The target, a bacterial arsenate reductase: MLVMLGIPNCDTVRKARQKLDKLGIEFKFRDLRKEELSEKEWKALIRQDKEGKLINTKSPNFRKSSYTKEDMESDKNKLDLLLEKPTLMKRPNLLLNDEIYCIGYDEEKYEKLAK

The starting design, an 89-residue minibinder: NKILELKELIKIVQKEMNKSSAIFTIIEIELEKKVAELEKKGKEGEEYQRLKRLLERVKKIDRKIRAPFRQIRAFLKKKLDEEIKKALQ

Co-folded model of the target and the binder:
Amino acid sequence: MLVMLGIPNCDTVRKARQKLDKLGIEFKFRDLRKEELSEKEWKALIRQDKEGKLINTKSPNFRKSSYTKEDMESDKNKLDLLLEKPTLMKRPNLLLNDEIYCIGYDEEKYEKLAK
Amino acid sequence: NKILELKELIKIVQKEMNKSSAIFTIIEIELEKKVAELEKKGKEGEEYQRLKRLLERVKKIDRKIRAPFRQIRAFLKKKLDEEIKKALQ
């Protein structure tokens, strides 16, 4: 089961959805603002974030927050941030069977799903 | 030196934030162990529900305690940036 996490009016998310449609790949879209992730769901994503890509620390909203990049070295701090501001998750996040397949839009990884 | 003083205050705030949450971290670890044990026996019973609620309350308090420290740190970092900009003029 393929699930895309994001916000529908984000340019990158629109591009990603369009790509999956062109590939004929069926997926569910989960709007972060309408279908909020539980603490358990966030913890599951954070445990998989080995490369530290889950949180968009380059965004203006992160810079306006009370958090630092150094705070994001701690899973506890990542959880606190995402529970408070879930839209700071890098978008889109494509899950395959509840596991992170691709953070952000990656055309090559998306094309591999059609095979 | 205002820059050095602000850097030292930021370190103090970080240290105090870590100390303030230490008790809750210990409690959270013990409660998580107990909740996990009860989950293996099924997610039933008054004890399981009570411990889950307590764990969630403890986590909320821990987050609530750490938030003001982050806000104070952010304020001090803003002041530090202002002082650095003055020094570079």

The site was largely polar. The target's helices presented acidic E39, D71 and D80 alongside basic K43 and K76, and a loop contributed S66, Y67 and T68. The binder met this surface mainly with its second helix, supported by its first. Nothing was measured: all structures and effects on binding were computed predictions.

## Variant 1

In the binder, T25→Q/E56→Y/R73→K replaced a threonine hydrogen-bonded to target K76, a glutamate near target E39, and an arginine that engaged target D71 and the S66 backbone. Relative to the starting design, this was predicted to be highly detrimental to binding. No reliable binding geometry emerged. Lysine keeps arginine's charge but may not reach both partners, although the other replacements could also have been responsible.

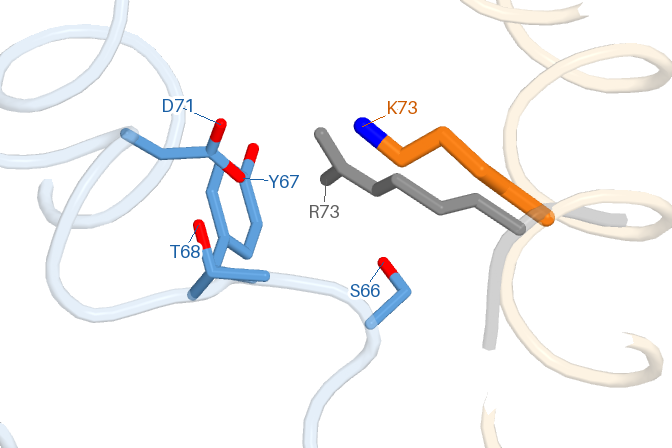
Binder R73→K overlaid on the earlier pose, with the old side chain gray, the new one orange, and target S66, Y67, T68 and D71 blue. In every panel, a dashed line is a polar contact in that particular model; the text follows the consensus of the predictions, so the two can differ.

## Variant 2

R66→Y replaced a second-helix arginine that lay against target K76 and formed a salt bridge with target D80. Following this replacement, the target was expected to be bound worse than by the starting design. The tyrosine only grazed target K76, and binder T25 lost its hydrogen bond there. Arginine's ion pair and packing apparently outweighed the nearby like charge.

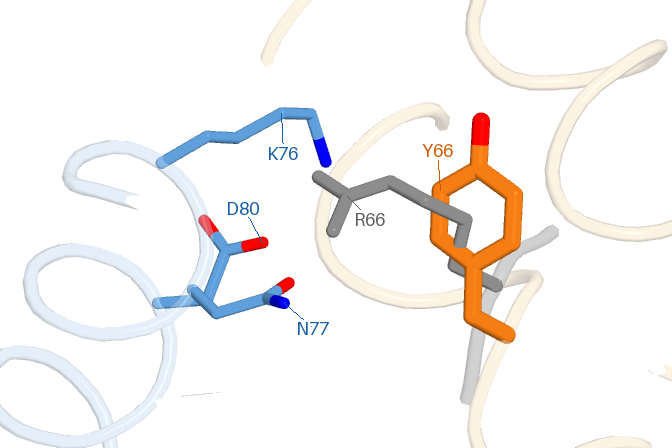
Binder R66→Y with target K76, N77 and D80.

## Variant 3

R63→E/R70→F removed two second-helix arginines. The first rested against target D80, while the second hydrogen-bonded to target S66 and Y67 and paired with target E84. As a result, much predicted affinity was lost. The binder could not be placed with certainty. An acid beside target D80 and a ring lacking hydrogen-bond donors were both plausible causes.

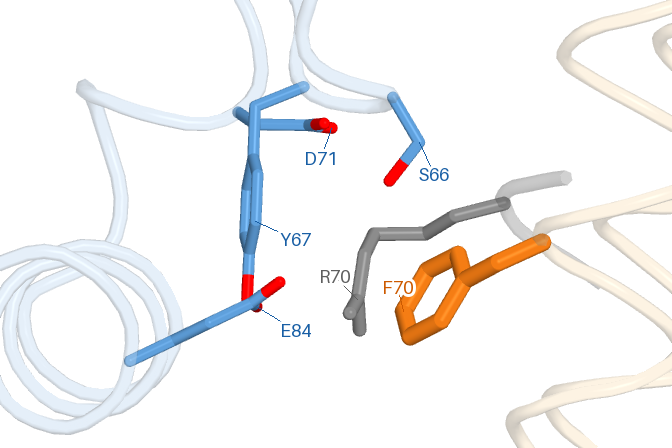
Binder R70→F overlaid on the earlier pose, with target S66, Y67, D71 and E84.

## Variant 4

E56→H/R70→Y changed the glutamate near target E39 and the arginine holding target S66 and Y67. This variant's modelled grip was far looser than before. Its position on the target was uncertain. Any relief of repulsion at binder position 56 probably failed to offset the loss of arginine's polar bonds.

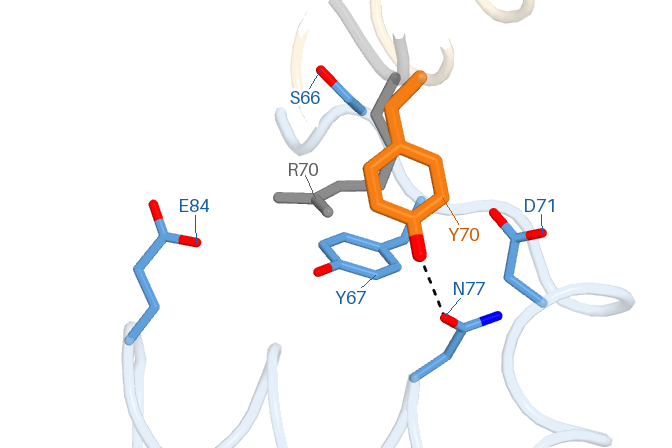
Binder R70→Y with target S66, Y67, D71, N77 and E84.

## Variant 5

R63→N/R70→S/R73→N put short polar residues in place of arginines that together touched target D80, E84, D71 and the loop. Predicted binding deteriorated sharply. No dependable arrangement was found, suggesting that polarity could not substitute for reach and positive charge.

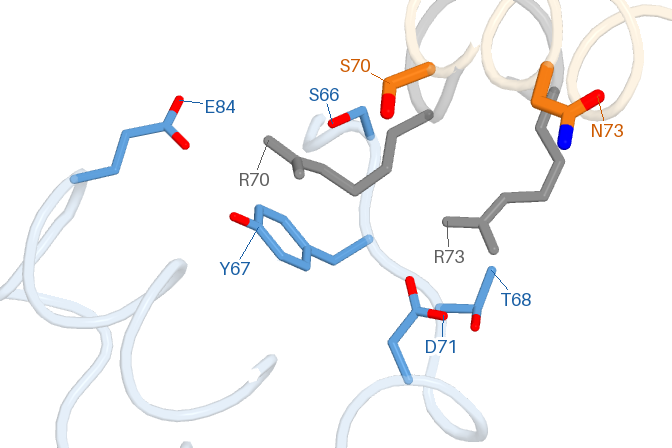
Binder R70→S/R73→N overlaid on the earlier pose, with target S66, Y67, D71 and E84.

## Variant 6

E28→Q/E32→D altered first-helix glutamates that brushed target K76 and K43, respectively. The pair was computed to be detrimental to binding. Neither new residue kept a steady contact. Binder R66 gained a hydrogen bond to target N77, and binder K77 a salt bridge to target E70, but R66 lost its packing against target K76 and binder R70 its hydrogen bond to target Y67. Weaker attraction to the target's lysines may have shifted the binder.

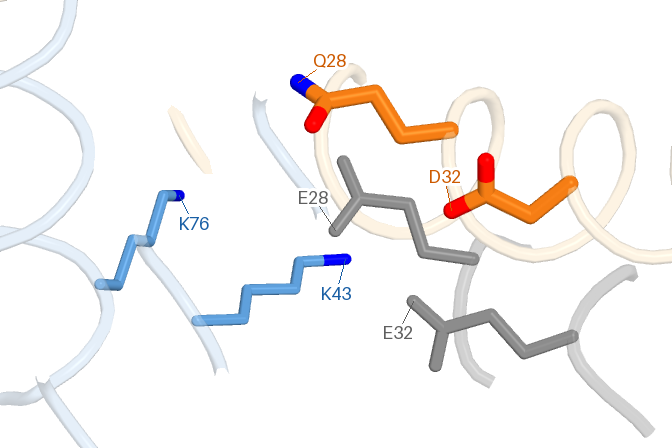
Binder E28→Q/E32→D with target K43 and K76.

## Variant 7

E56→Y/D62→N neutralized two second-helix acids, one near target E39 and the other paired with target K76. Afterward, the target was predicted to be bound far worse than by the starting design. The complex was poorly defined. Losing the salt bridge was a plausible cause, though the tyrosine, also present in variant 1, could have contributed.

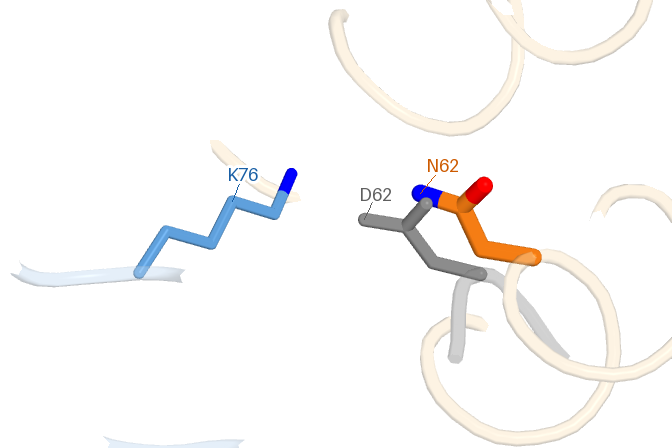
Binder D62→N overlaid on the earlier pose, with target K76.

## Variant 8

R73→Y/A74→V replaced the arginine linking target D71 and S66, and the alanine nestled against that serine. A great deal of computed affinity was lost as a result. The new contacts could not be established. The missing charge, added bulk beside the target's loop, or both may have been responsible.

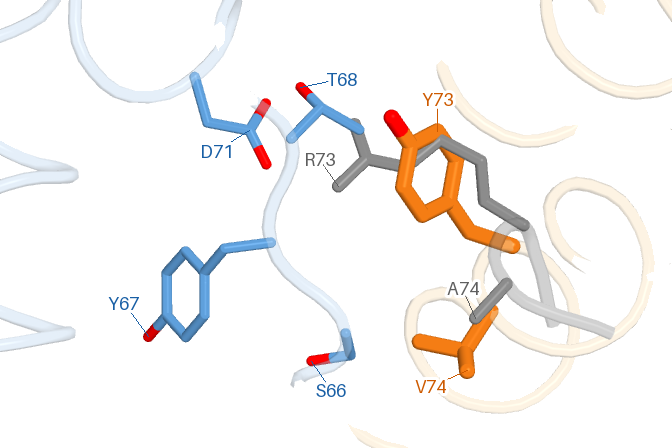
Binder R73→Y/A74→V overlaid on the earlier pose, with target S66, Y67, T68 and D71.

## Variant 9

T25→I/E56→L put hydrophobic residues in place of a hydrogen-bond partner of target K76 and the acid near target E39. The variant's predicted grip was looser than the starting design's. Isoleucine lay against target K76, while leucine scarcely reached target E39. Binder K77 gained contact with target T68, but binder R66 traded its packing on target K76 and bridge to target D80 for a hydrogen bond to target N77. The added contacts apparently did not repay the lost ones.

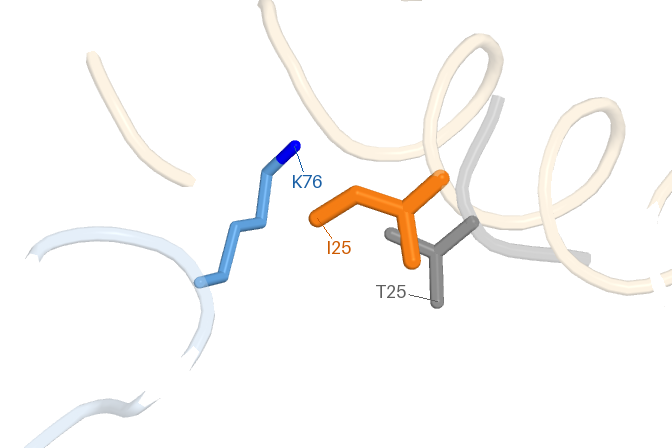
Binder T25→I with target K76.

## Variant 10

N18→D/G45→N/K77→M changed a first-helix residue and a loop residue, neither in steady contact, and a second-helix lysine that skimmed target T68. Predicted binding improved, and this became the best design so far. Methionine packed against target T68, while the other two positions remained out of contact. Its flexible nonpolar chain may have suited threonine's methyl group, but its contribution was not isolated.

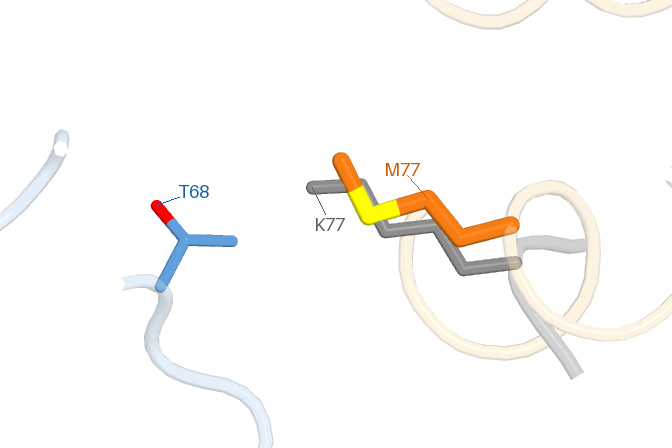
Binder K77→M with target T68.

## Variant 11

S21→E replaced a first-helix serine in marginal contact with target K76. Relative to the best design so far, it was predicted to be about neutral for binding and was not kept. The glutamate hydrogen-bonded to target S74, and binder R63 gained a salt bridge to target E39. These bonds may only have repaid the cost of displacing water.

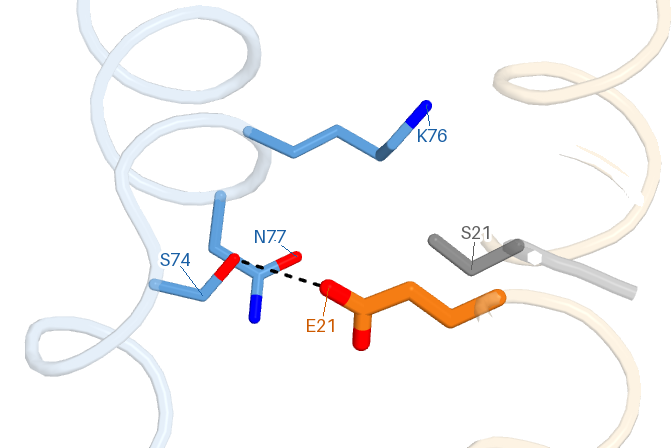
Binder S21→E with target S74, K76 and N77.

## Variant 12

R73→L changed only the arginine that paired with target D71 and hydrogen-bonded to the target's S66 backbone. Following it, the target was expected to be bound far worse than by the best design so far. No convincing pose remained. Leucine can make neither bond, and the result suggested that losing this arginine had also hurt the earlier combinations.

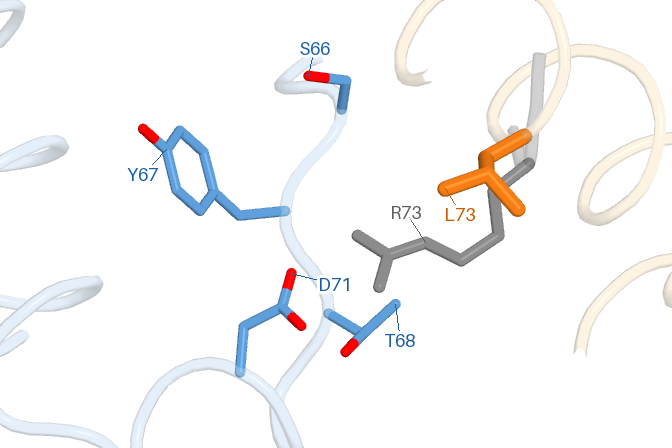
Binder R73→L overlaid on the earlier pose, with target S66, Y67, T68 and D71.

## Variant 13

L51→A/K59→E shortened a second-helix leucine with no steady target contact and reversed the charge of a lysine paired with target E39 but close to target K43. As a result, predicted affinity was gained, and both replacements were carried forward. Binder E59 paired with target K43, despite lying near target E39, which binder R63 now engaged. Binder R70 left target S66 and bridged to target D80, while binder A74 settled against the serine. The charges may have been better matched overall, though an effect of the alanine could not be excluded.

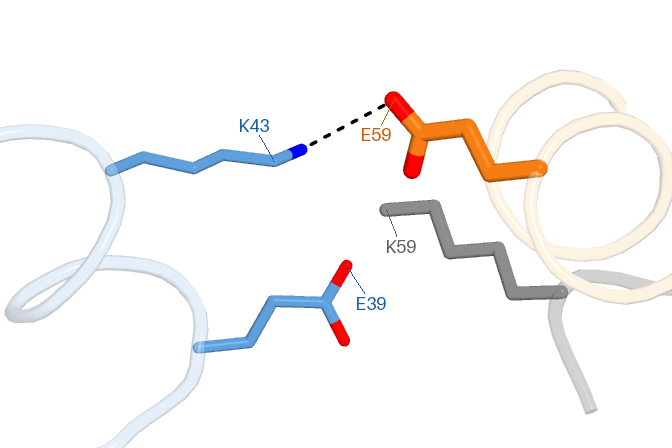
Binder K59→E with target E39 and K43.

## Variant 14

E59→K/R70→F replaced the glutamate paired with target K43 and the arginine bonded to target Y67 and D80. The variant's computed grip was much looser than before. The lysine faced target K43 with no salt bridge, and phenylalanine lay against target Y67 and D71. Aromatic packing seemingly could not make up for the lost polar bonds.

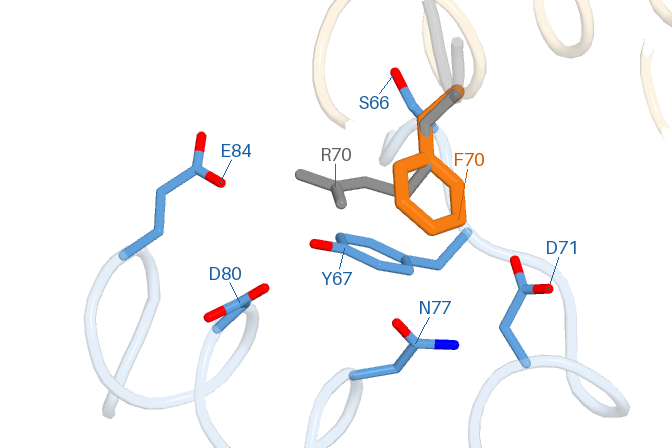
Binder R70→F with target S66, Y67, D71 and D80.

## Variant 15

P68→V replaced a second-helix proline that had no lasting contact with the target. Modelled binding improved, making this the best design so far. Valine made no steady contact either, and binder R66 lost a hydrogen bond to target N77, so the contacts did not explain the gain. Proline interrupts helical hydrogen bonding, and removing it may have steadied the helix bearing the arginines.

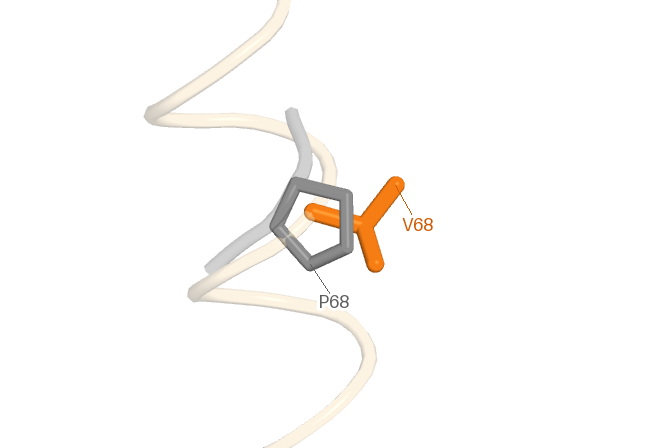
Binder P68→V, with no target residue near enough to draw.

## Variant 16

R63→N/R66→H/A74→D replaced two arginines paired with target D80, the first also with target E39, and the alanine against target S66. The combination was predicted to be strongly detrimental relative to the best design so far. The binder's placement became unreliable. Lost salt bridges and a carboxylate crowding the target's loop were both possible reasons.

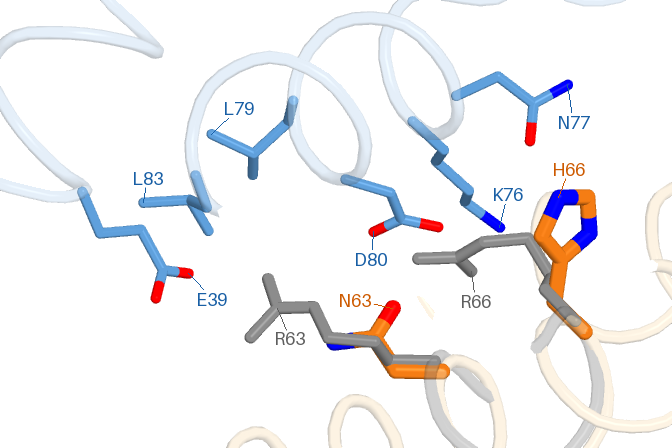
Binder R63→N/R66→H overlaid on the earlier pose, with target E39, K76, N77 and D80.

## Variant 17

S21→I/F24→Y/E28→R changed two first-helix residues that lightly touched target K76 and a glutamate that by now formed a salt bridge with it. Afterward, the target was expected to be bound far worse than before. Isoleucine and tyrosine made no steady contact, and arginine brought a like charge to target K76, which lost its hydrogen bond with binder T25. Binder R70 gained a hydrogen bond to target S66 but lost its bridge to target D80. Repulsion was the simplest explanation, although it was not tested alone.

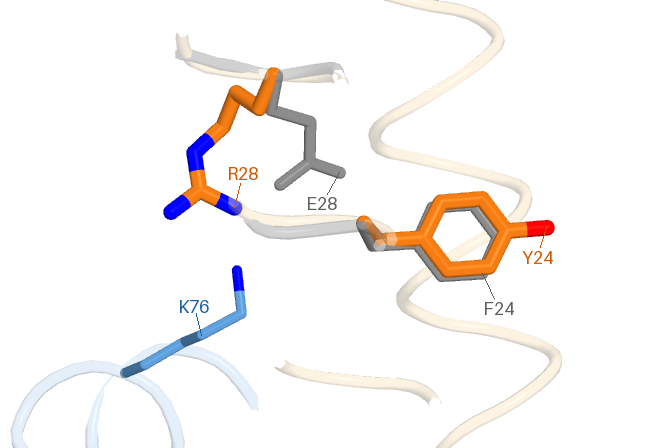
Binder F24→Y/E28→R with target K76, the old binder overlaid on the new pose.

## Variant 18

Q71→H/R73→H replaced a second-helix glutamine that grazed target S66 and the arginine joining that serine to target D71. The result was a large loss of predicted affinity. The binding geometry was left unresolved. Histidine, shorter and mostly uncharged, probably could not reproduce the arginine's bonds.

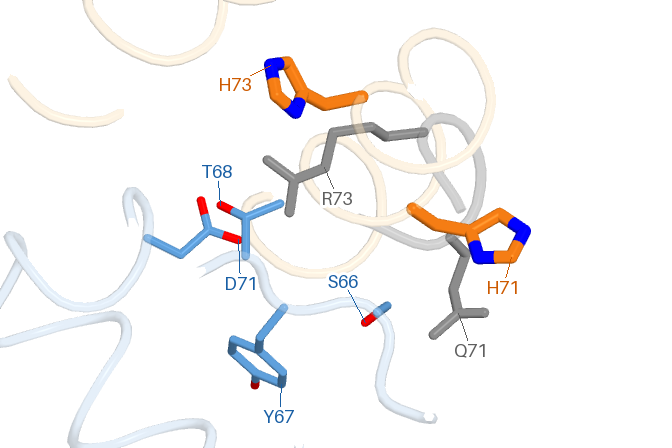
Binder Q71→H/R73→H with target S66, Y67, T68 and D71.

## Variant 19

R63→F/Q71→F replaced the arginine bridging target E39 and D80 and the glutamine beside target S66. This variant's modelled grip was looser than that of the best design so far. Binder F63 still lay against target D80 but made neither salt bridge, and binder F71 had no steady contact. Charge probably mattered at position 63 beyond packing alone.

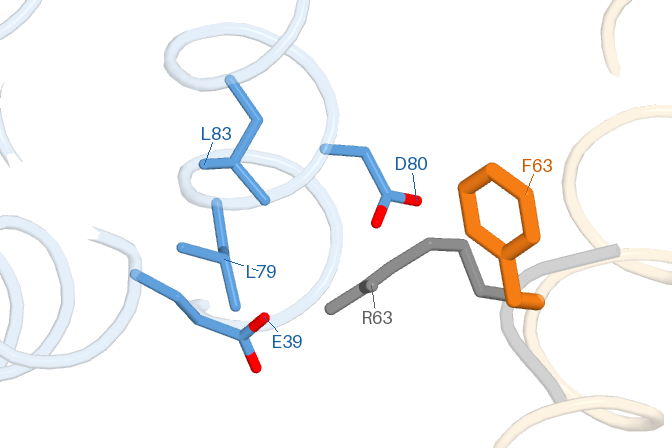
Binder R63→F with target E39, L79, D80 and L83.

## The final design

The best design overall was variant 15: NKILELKELIKIVQKEMDKSSAIFTIIEIELEKKVAELEKKGKENEEYQRAKRLLERVEKIDRKIRAVFRQIRAFLMKKLDEEIKKALQ

It carried N18→D/G45→N/L51→A/K59→E/P68→V/K77→M and was predicted to bind far better than the starting design, with a confidently modelled interface.

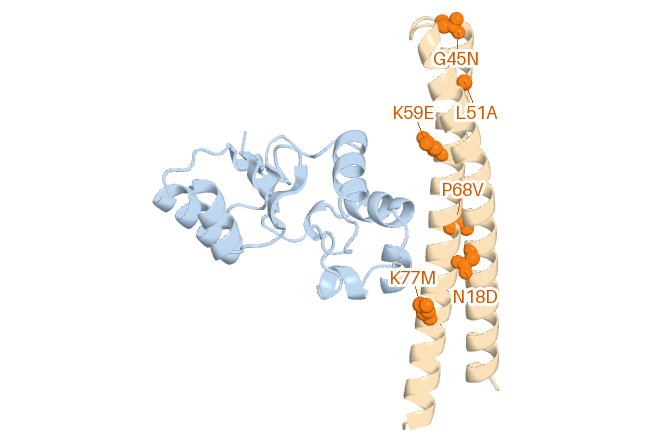
The final complex, with the target pale blue, the binder pale orange and side chains that differ from the start as orange spheres.

## What the target favored

The predictions favored a row of arginines on the binder's second helix, long and charged enough to reach the target's acids. Binder R63 bridged target E39 and D80, binder R66 and R70 also paired with target D80, and R70 hydrogen-bonded to target Y67. Binder R73 joined target D71 to the S66 backbone. Single replacements supported the need for R66 and R73, whereas the evidence for R63 and R70 came from combinations.

Around target K76, the favored binder residues were the hydroxyl-bearing T25 and the acids E28 and D62. At the target's loop, small A74 and nonpolar M77 of the binder supplied packing. Valine was preferred to proline at binder position 68. An acid at binder position 59 accompanied a gain, although its bridge to target K43 was not among the final contacts.

The predictions argued against exchanging the interface arginines for aromatic, aliphatic or shorter polar residues, and against removing the polar partners of target K76 or adding further positive charge beside it.